# Binding an HI1450 family dsDNA-mimic protein

Target, the HI1450 family dsDNA-mimic protein from uncultured Tolumonas sp.: MDQQQTELDVLIDQAYELFLELAADNLDEATLHRFNQEFPERGGLGDCEPEADWEEEIQAEVKPEEWLEVRVGLLNAEQEFDYLFARMLISREPDSQECHILWQPE

Starting minibinder: SELERLRRLVERLVREFREALRAGDVERAERINAEIRRLKREMGRSGSPEMRRLVRQLREIMRDIFKEMKEEHPEAIEELRRRLQ

Predicted complex (target, then binder):
Amino acid sequence: MDQQQTELDVLIDQAYELFLELAADNLDEATLHRFNQEFPERGGLGDCEPEADWEEEIQAEVKPEEWLEVRVGLLNAEQEFDYLFARMLISREPDSQECHILWQPE
Amino acid sequence: SELERLRRLVERLVREFREALRAGDVERAERINAEIRRLKREMGRSGSPEMRRLVRQLREIMRDIFKEMKEEHPEAIEELRRRLQ
């Protein structure tokens, strides 16, 4: 259990570092400002198996045992997302840099 | 260590939050939730990976508590939600 959680934490941290690296070029100015202002107080990272609503090409590629979905967003009082800056798919392969990112999803 | 101190504080606040909700003491639950939010903010300013991981653990615990108490004490949770909006 602890080792499995440690592996997930590593993947989530990698996703977040990638998000930070790419955010300035991919979020519009107002949204990046909102991230900088609100994320310290209300921000959160979440993980799940890849959802079925990714584009068909991506969906065919991203098996749950090989990929992790990571979400970067703002949390409500009950600790559920009420806004997403990004949905990310990160390969579980230790040395892979493959990813898919949906910025500012609907 | 600083991390161990924060972990113990997290465990205490979470326990007290759960106890307040079970007792229907929504005002106390609200105050504890505010302390938890302040603690998350403090840990987030650190920026260290260890603090981020503790913040994630705390978030998951709190989410689970809200889900659990929504079934066990729905009136207390509904009132707390209203106060936190």

All structures and outcomes here are computer predictions, and none has been confirmed by experiment.

## Along the binder's helix 3

Q: Is the binder predicted to be weaker or stronger with R to Y at position 52?

A: Much weaker. In the parent sequence, R52 forms salt bridges with target D13 and E17 and rests against Y16. Tyrosine has no positive charge to offer these acidic residues, which may be why the variant cannot be placed reliably on the target.

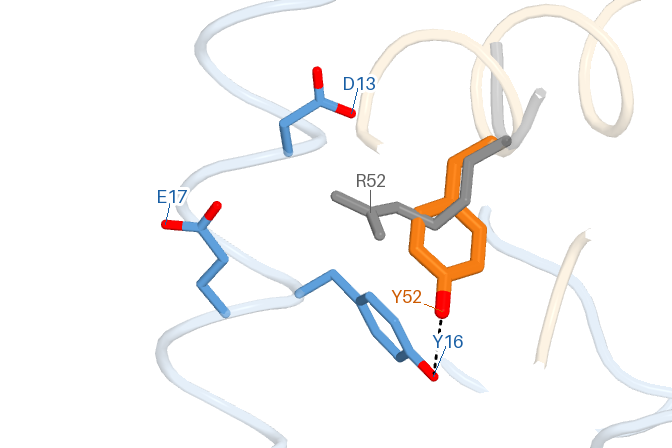
R to Y at position 52 beside target D13, Y16 and E17, with the old side chain gray, the new one orange and target residues blue. These views use one predicted model apiece and draw its polar contacts as dashes; a bond that most other predictions lack is treated as absent in the text.

Q: Is this binder improved by R to H at position 59?

A: It appears not; predicted binding is about the same. R59 hydrogen-bonds to the backbone of target L45 and Q79 and lies against L75 and Q79. The shorter histidine keeps only the L75 contact, so those hydrogen bonds seem dispensable.

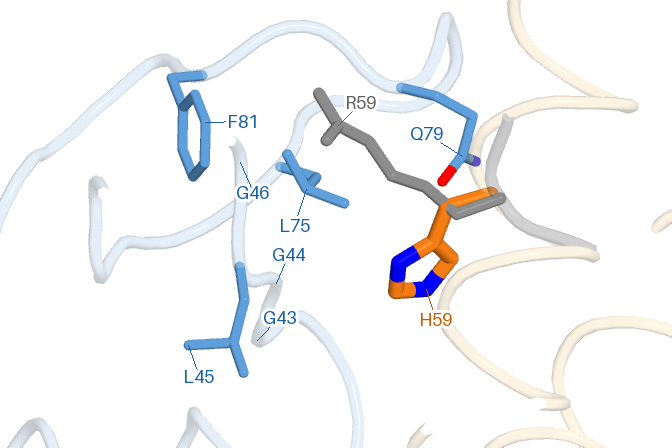
R to H at position 59, with target L45, L75 and Q79.

Q: With M to L at position 62, is the modelled binder stronger or weaker than its parent?

A: Stronger. Methionine only grazes target Q79, whereas the branched, less flexible leucine settles against it. Binder K70 also gains a salt bridge with target E78, and either change could account for the gain. This variant becomes the parent sequence.

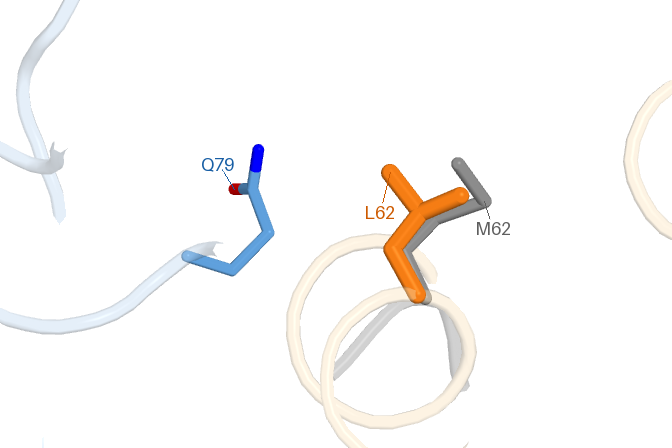
M to L at position 62, with target Q79.

Q: Does R to G at position 63 make the binder less sticky toward the target?

A: Yes, it is predicted to be less sticky. R63 lies against target Q79 and E80 and forms a salt bridge with E80. Glycine, with no side chain, just brushes E78 and Q79, and binder R59 loses its hydrogen bond to the target's L45 backbone. Glycine may also loosen the helix.

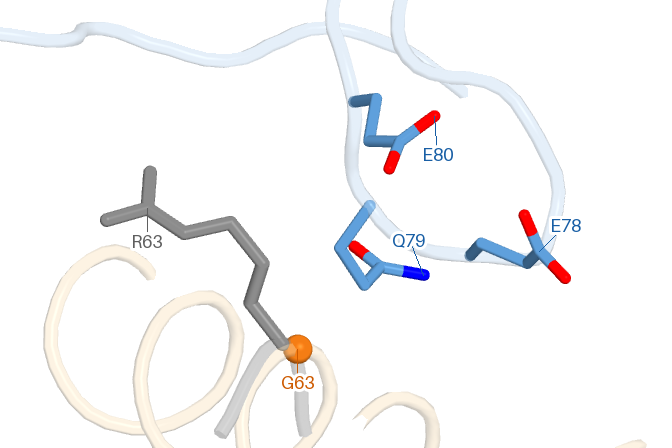
R to G at position 63, with target E78, Q79 and E80.

Q: What would you anticipate for binding from R to M at position 56?

A: A steep predicted decline. R56 pairs with target D9 and D13 while leaning on I12. Methionine could supply a similar nonpolar surface but no charge, and the variant has no dependable binding pose. The salt bridges are probably what matters.

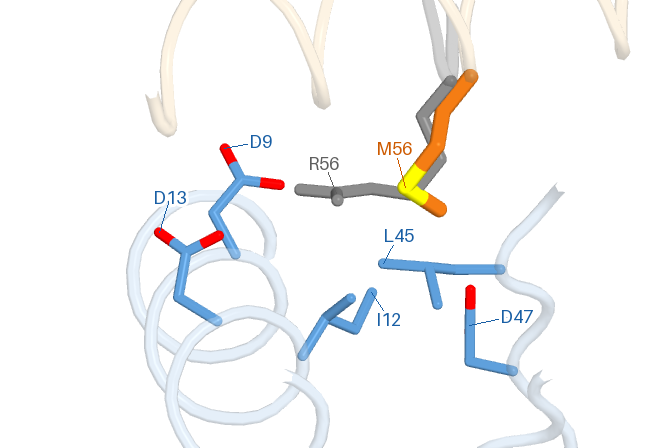
R to M at position 56, with target D9, I12 and D13.

## The binder's helix 2 and the target's acidic helices

Q: Is R to A at position 37 bad news for binding?

A: It is neither good nor bad in the prediction. R37, on helix 2, forms a salt bridge with target E41, while alanine makes no lasting contact. This charge pair evidently adds little, and the parent sequence keeps its arginine.

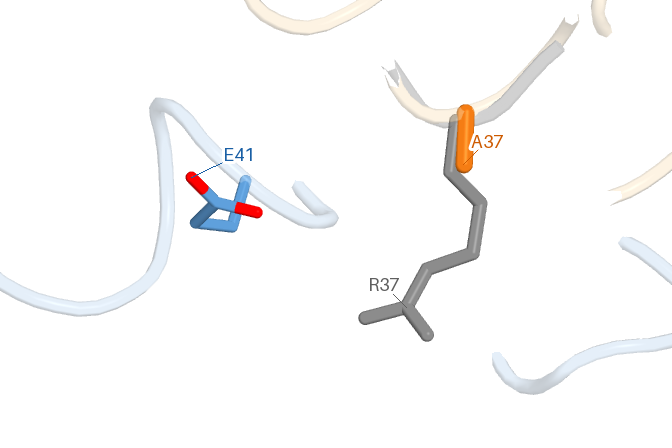
R to A at position 37, with target E41.

Q: Weaker or stronger: the binder with R to L at position 52?

A: Weaker, by prediction. Leucine at this helix 3 site gives up the salt bridges to target D13 and E17 and the contact with Y16, and gains no stable contact in return. As with tyrosine, an uncharged side chain seems poorly suited to this acidic patch.

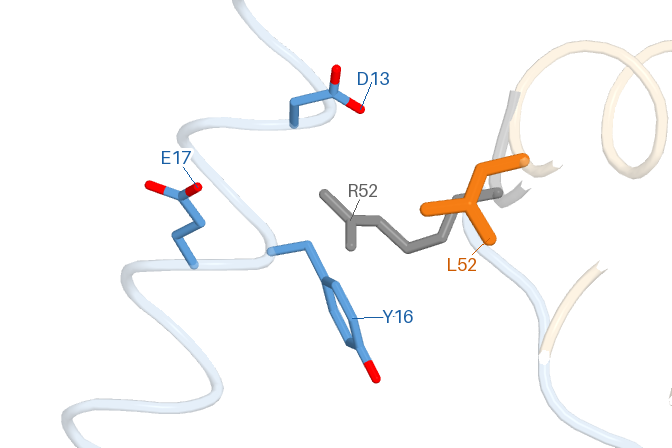
R to L at position 52, with target D13, Y16 and E17.

Q: Does K to F at position 40 improve the binder?

A: It appears so; predicted binding strengthens. K40, on helix 2, hydrogen-bonds to target Q79, whereas phenylalanine only skims target P40, which hardly explains the gain.

The benefit may come from shifts nearby. Binder R56 now rests on target L45, and binder R59 trades its hydrogen bonds to the L45 and Q79 backbone for bonds to the E41 backbone and the Q79 side chain. This variant, carrying L62 and F40, becomes the parent sequence.

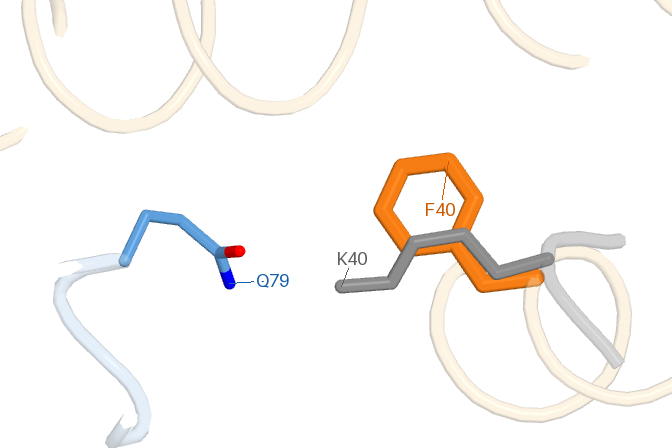
K to F at position 40, with target Q79.

## The target's loop from A77 to E80

Q: Which better describes the variant with R to D at position 63, a stronger binder than its parent or a weaker one?

A: A far weaker one, as modelled. In this parent, R63 on helix 3 lies against target Q79. Aspartate is shorter and brings a negative charge toward a loop containing E78 and E80. Repulsion could explain why no convincing pose emerges, and why the penalty is larger than glycine's was.

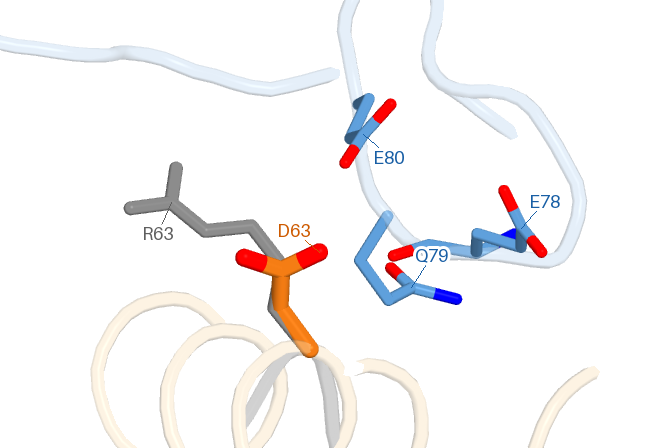
R to D at position 63, laid onto the earlier design's pose, with target E78, Q79 and E80.

Q: With R to Y at position 81, does the binder become less sticky?

A: Yes, far less sticky in the prediction. R81, on helix 4, forms a salt bridge with target E78. Tyrosine still touches E78 and hydrogen-bonds to it, but a neutral partner apparently cannot stand in for a positive charge.

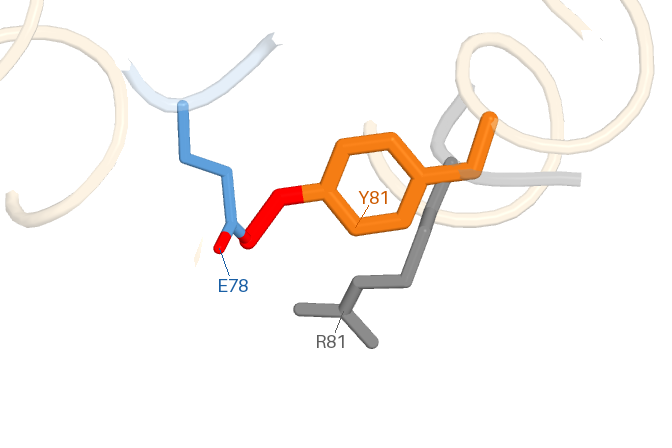
R to Y at position 81, with target E78.

Q: If you tried F to N at position 66, what outcome would you expect?

A: A large decline in computed binding. The ring of F66, on helix 3, covers target A77 and E78, while the smaller, polar asparagine reaches only E78. The loop seems to need a broad nonpolar surface here.

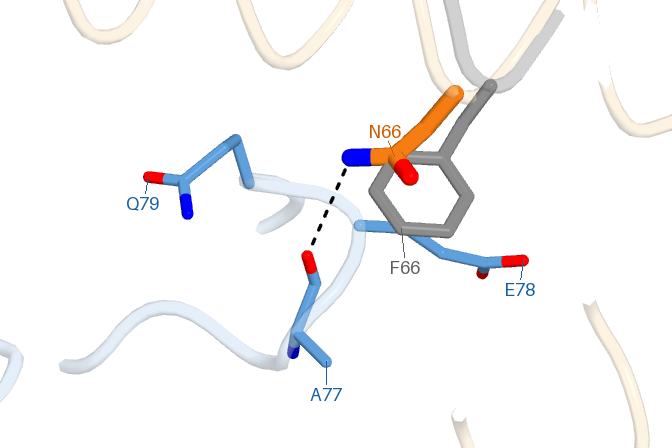
F to N at position 66, with target A77, E78 and Q79.

## Around target E41 and the flanking surfaces

Q: Is R to S at position 37 bad news for the binder?

A: No, predicted binding is essentially unchanged. In this parent, R37 makes only glancing contact with target E41, and serine makes none that persists. Binder R59 also loses its hydrogen bond to the E41 backbone, at no apparent cost. Like alanine, serine suggests a tolerant site, and it is not carried forward.

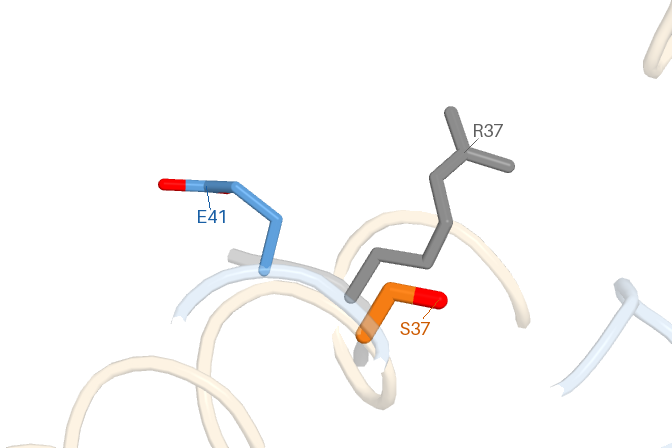
R to S at position 37, with target E41.

Q: Weaker or stronger: the binder with R to K at position 59?

A: Stronger, according to the prediction. R59, on helix 3, hydrogen-bonds to the target's E41 backbone and to Q79. Lysine gives up the Q79 bond and instead bonds to the backbone of both E41 and G43, still resting on L75 and Q79. Its compact charged tip may fit those backbone carbonyls better. K59 joins F40 and L62 in the parent sequence.

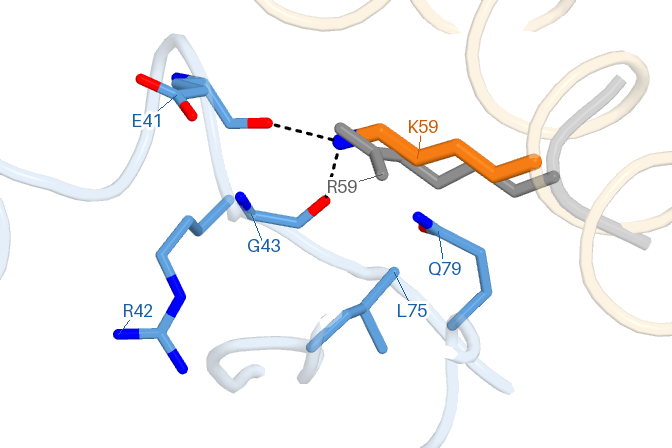
R to K at position 59, with target E41, G43, L75 and Q79.

Q: Is the binder improved by L to M at position 84?

A: It appears not; computed binding hardly moves. L84, near the end of helix 4, scarcely reaches target A77, and the longer methionine sits against it. That extra contact seems too peripheral to matter, and leucine stays.

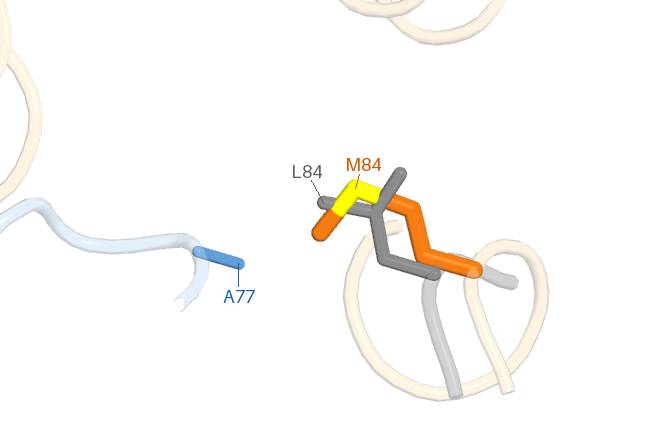
L to M at position 84, with target A77.

Q: In the current parent sequence, does R to Y at position 52 give a stronger binder or a weaker one?

A: A much weaker one, by prediction. Here R52 pairs with target D13 and rests on Y16 and L45. Tyrosine lies against target F39 and L45 instead, but this nonpolar contact apparently cannot repay the lost salt bridge and Y16 contact.

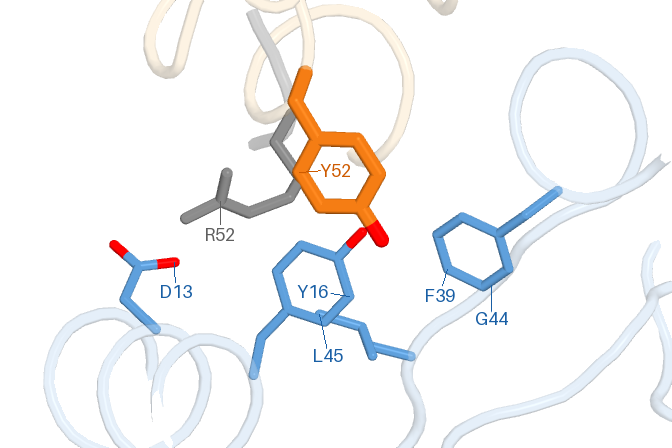
R to Y at position 52, with target D13, Y16, F39 and L45.

Q: Does K to H at position 67 leave the binder less sticky?

A: No, it is expected to be about equally sticky. K67, on helix 3, only just touches target E80, while histidine hydrogen-bonds to it. Such a bond may gain little over one made with water, and the substitution is not kept.

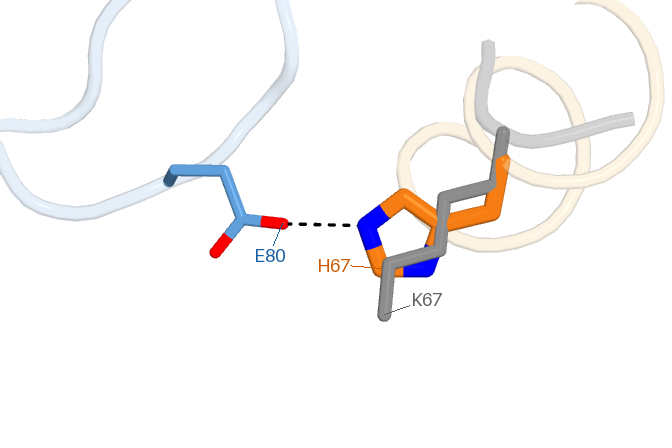
K to H at position 67, with target E80.

## The whole interface

The best design combines M to L at position 62, K to F at position 40 and R to K at position 59. It is predicted to bind far better than the starting design, with a confidently modelled interface.

Final sequence: SELERLRRLVERLVREFREALRAGDVERAERINAEIRRLFREMGRSGSPEMRRLVRQLKEILRDIFKEMKEEHPEAIEELRRRLQ

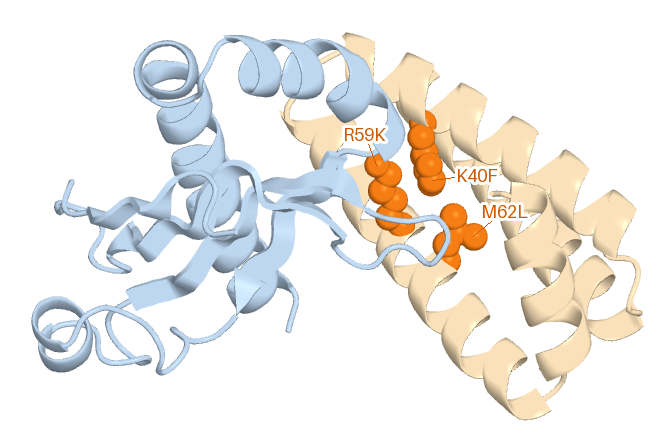
The final complex, with the target pale blue, the binder pale orange and side chains that differ from the start as orange spheres.

The predictions favor a binder that meets this acidic target with well-placed positive charges: R52 and R56 facing target D13 and D9, and R81 facing E78. Along the target's A77 to E80 loop, they favor a large nonpolar ring at binder position 66, leucine at 62 and arginine at 63. Lysine suits position 59, where it reaches the target backbone, and phenylalanine suits position 40, perhaps indirectly. Positions 37, 67 and 84 appear indifferent to the substitutions tried.

The predictions argue against uncharged replacements at 52, 56 or 81, even ones that make new contacts, against glycine or a negative charge at 63, and against a small polar side chain at 66.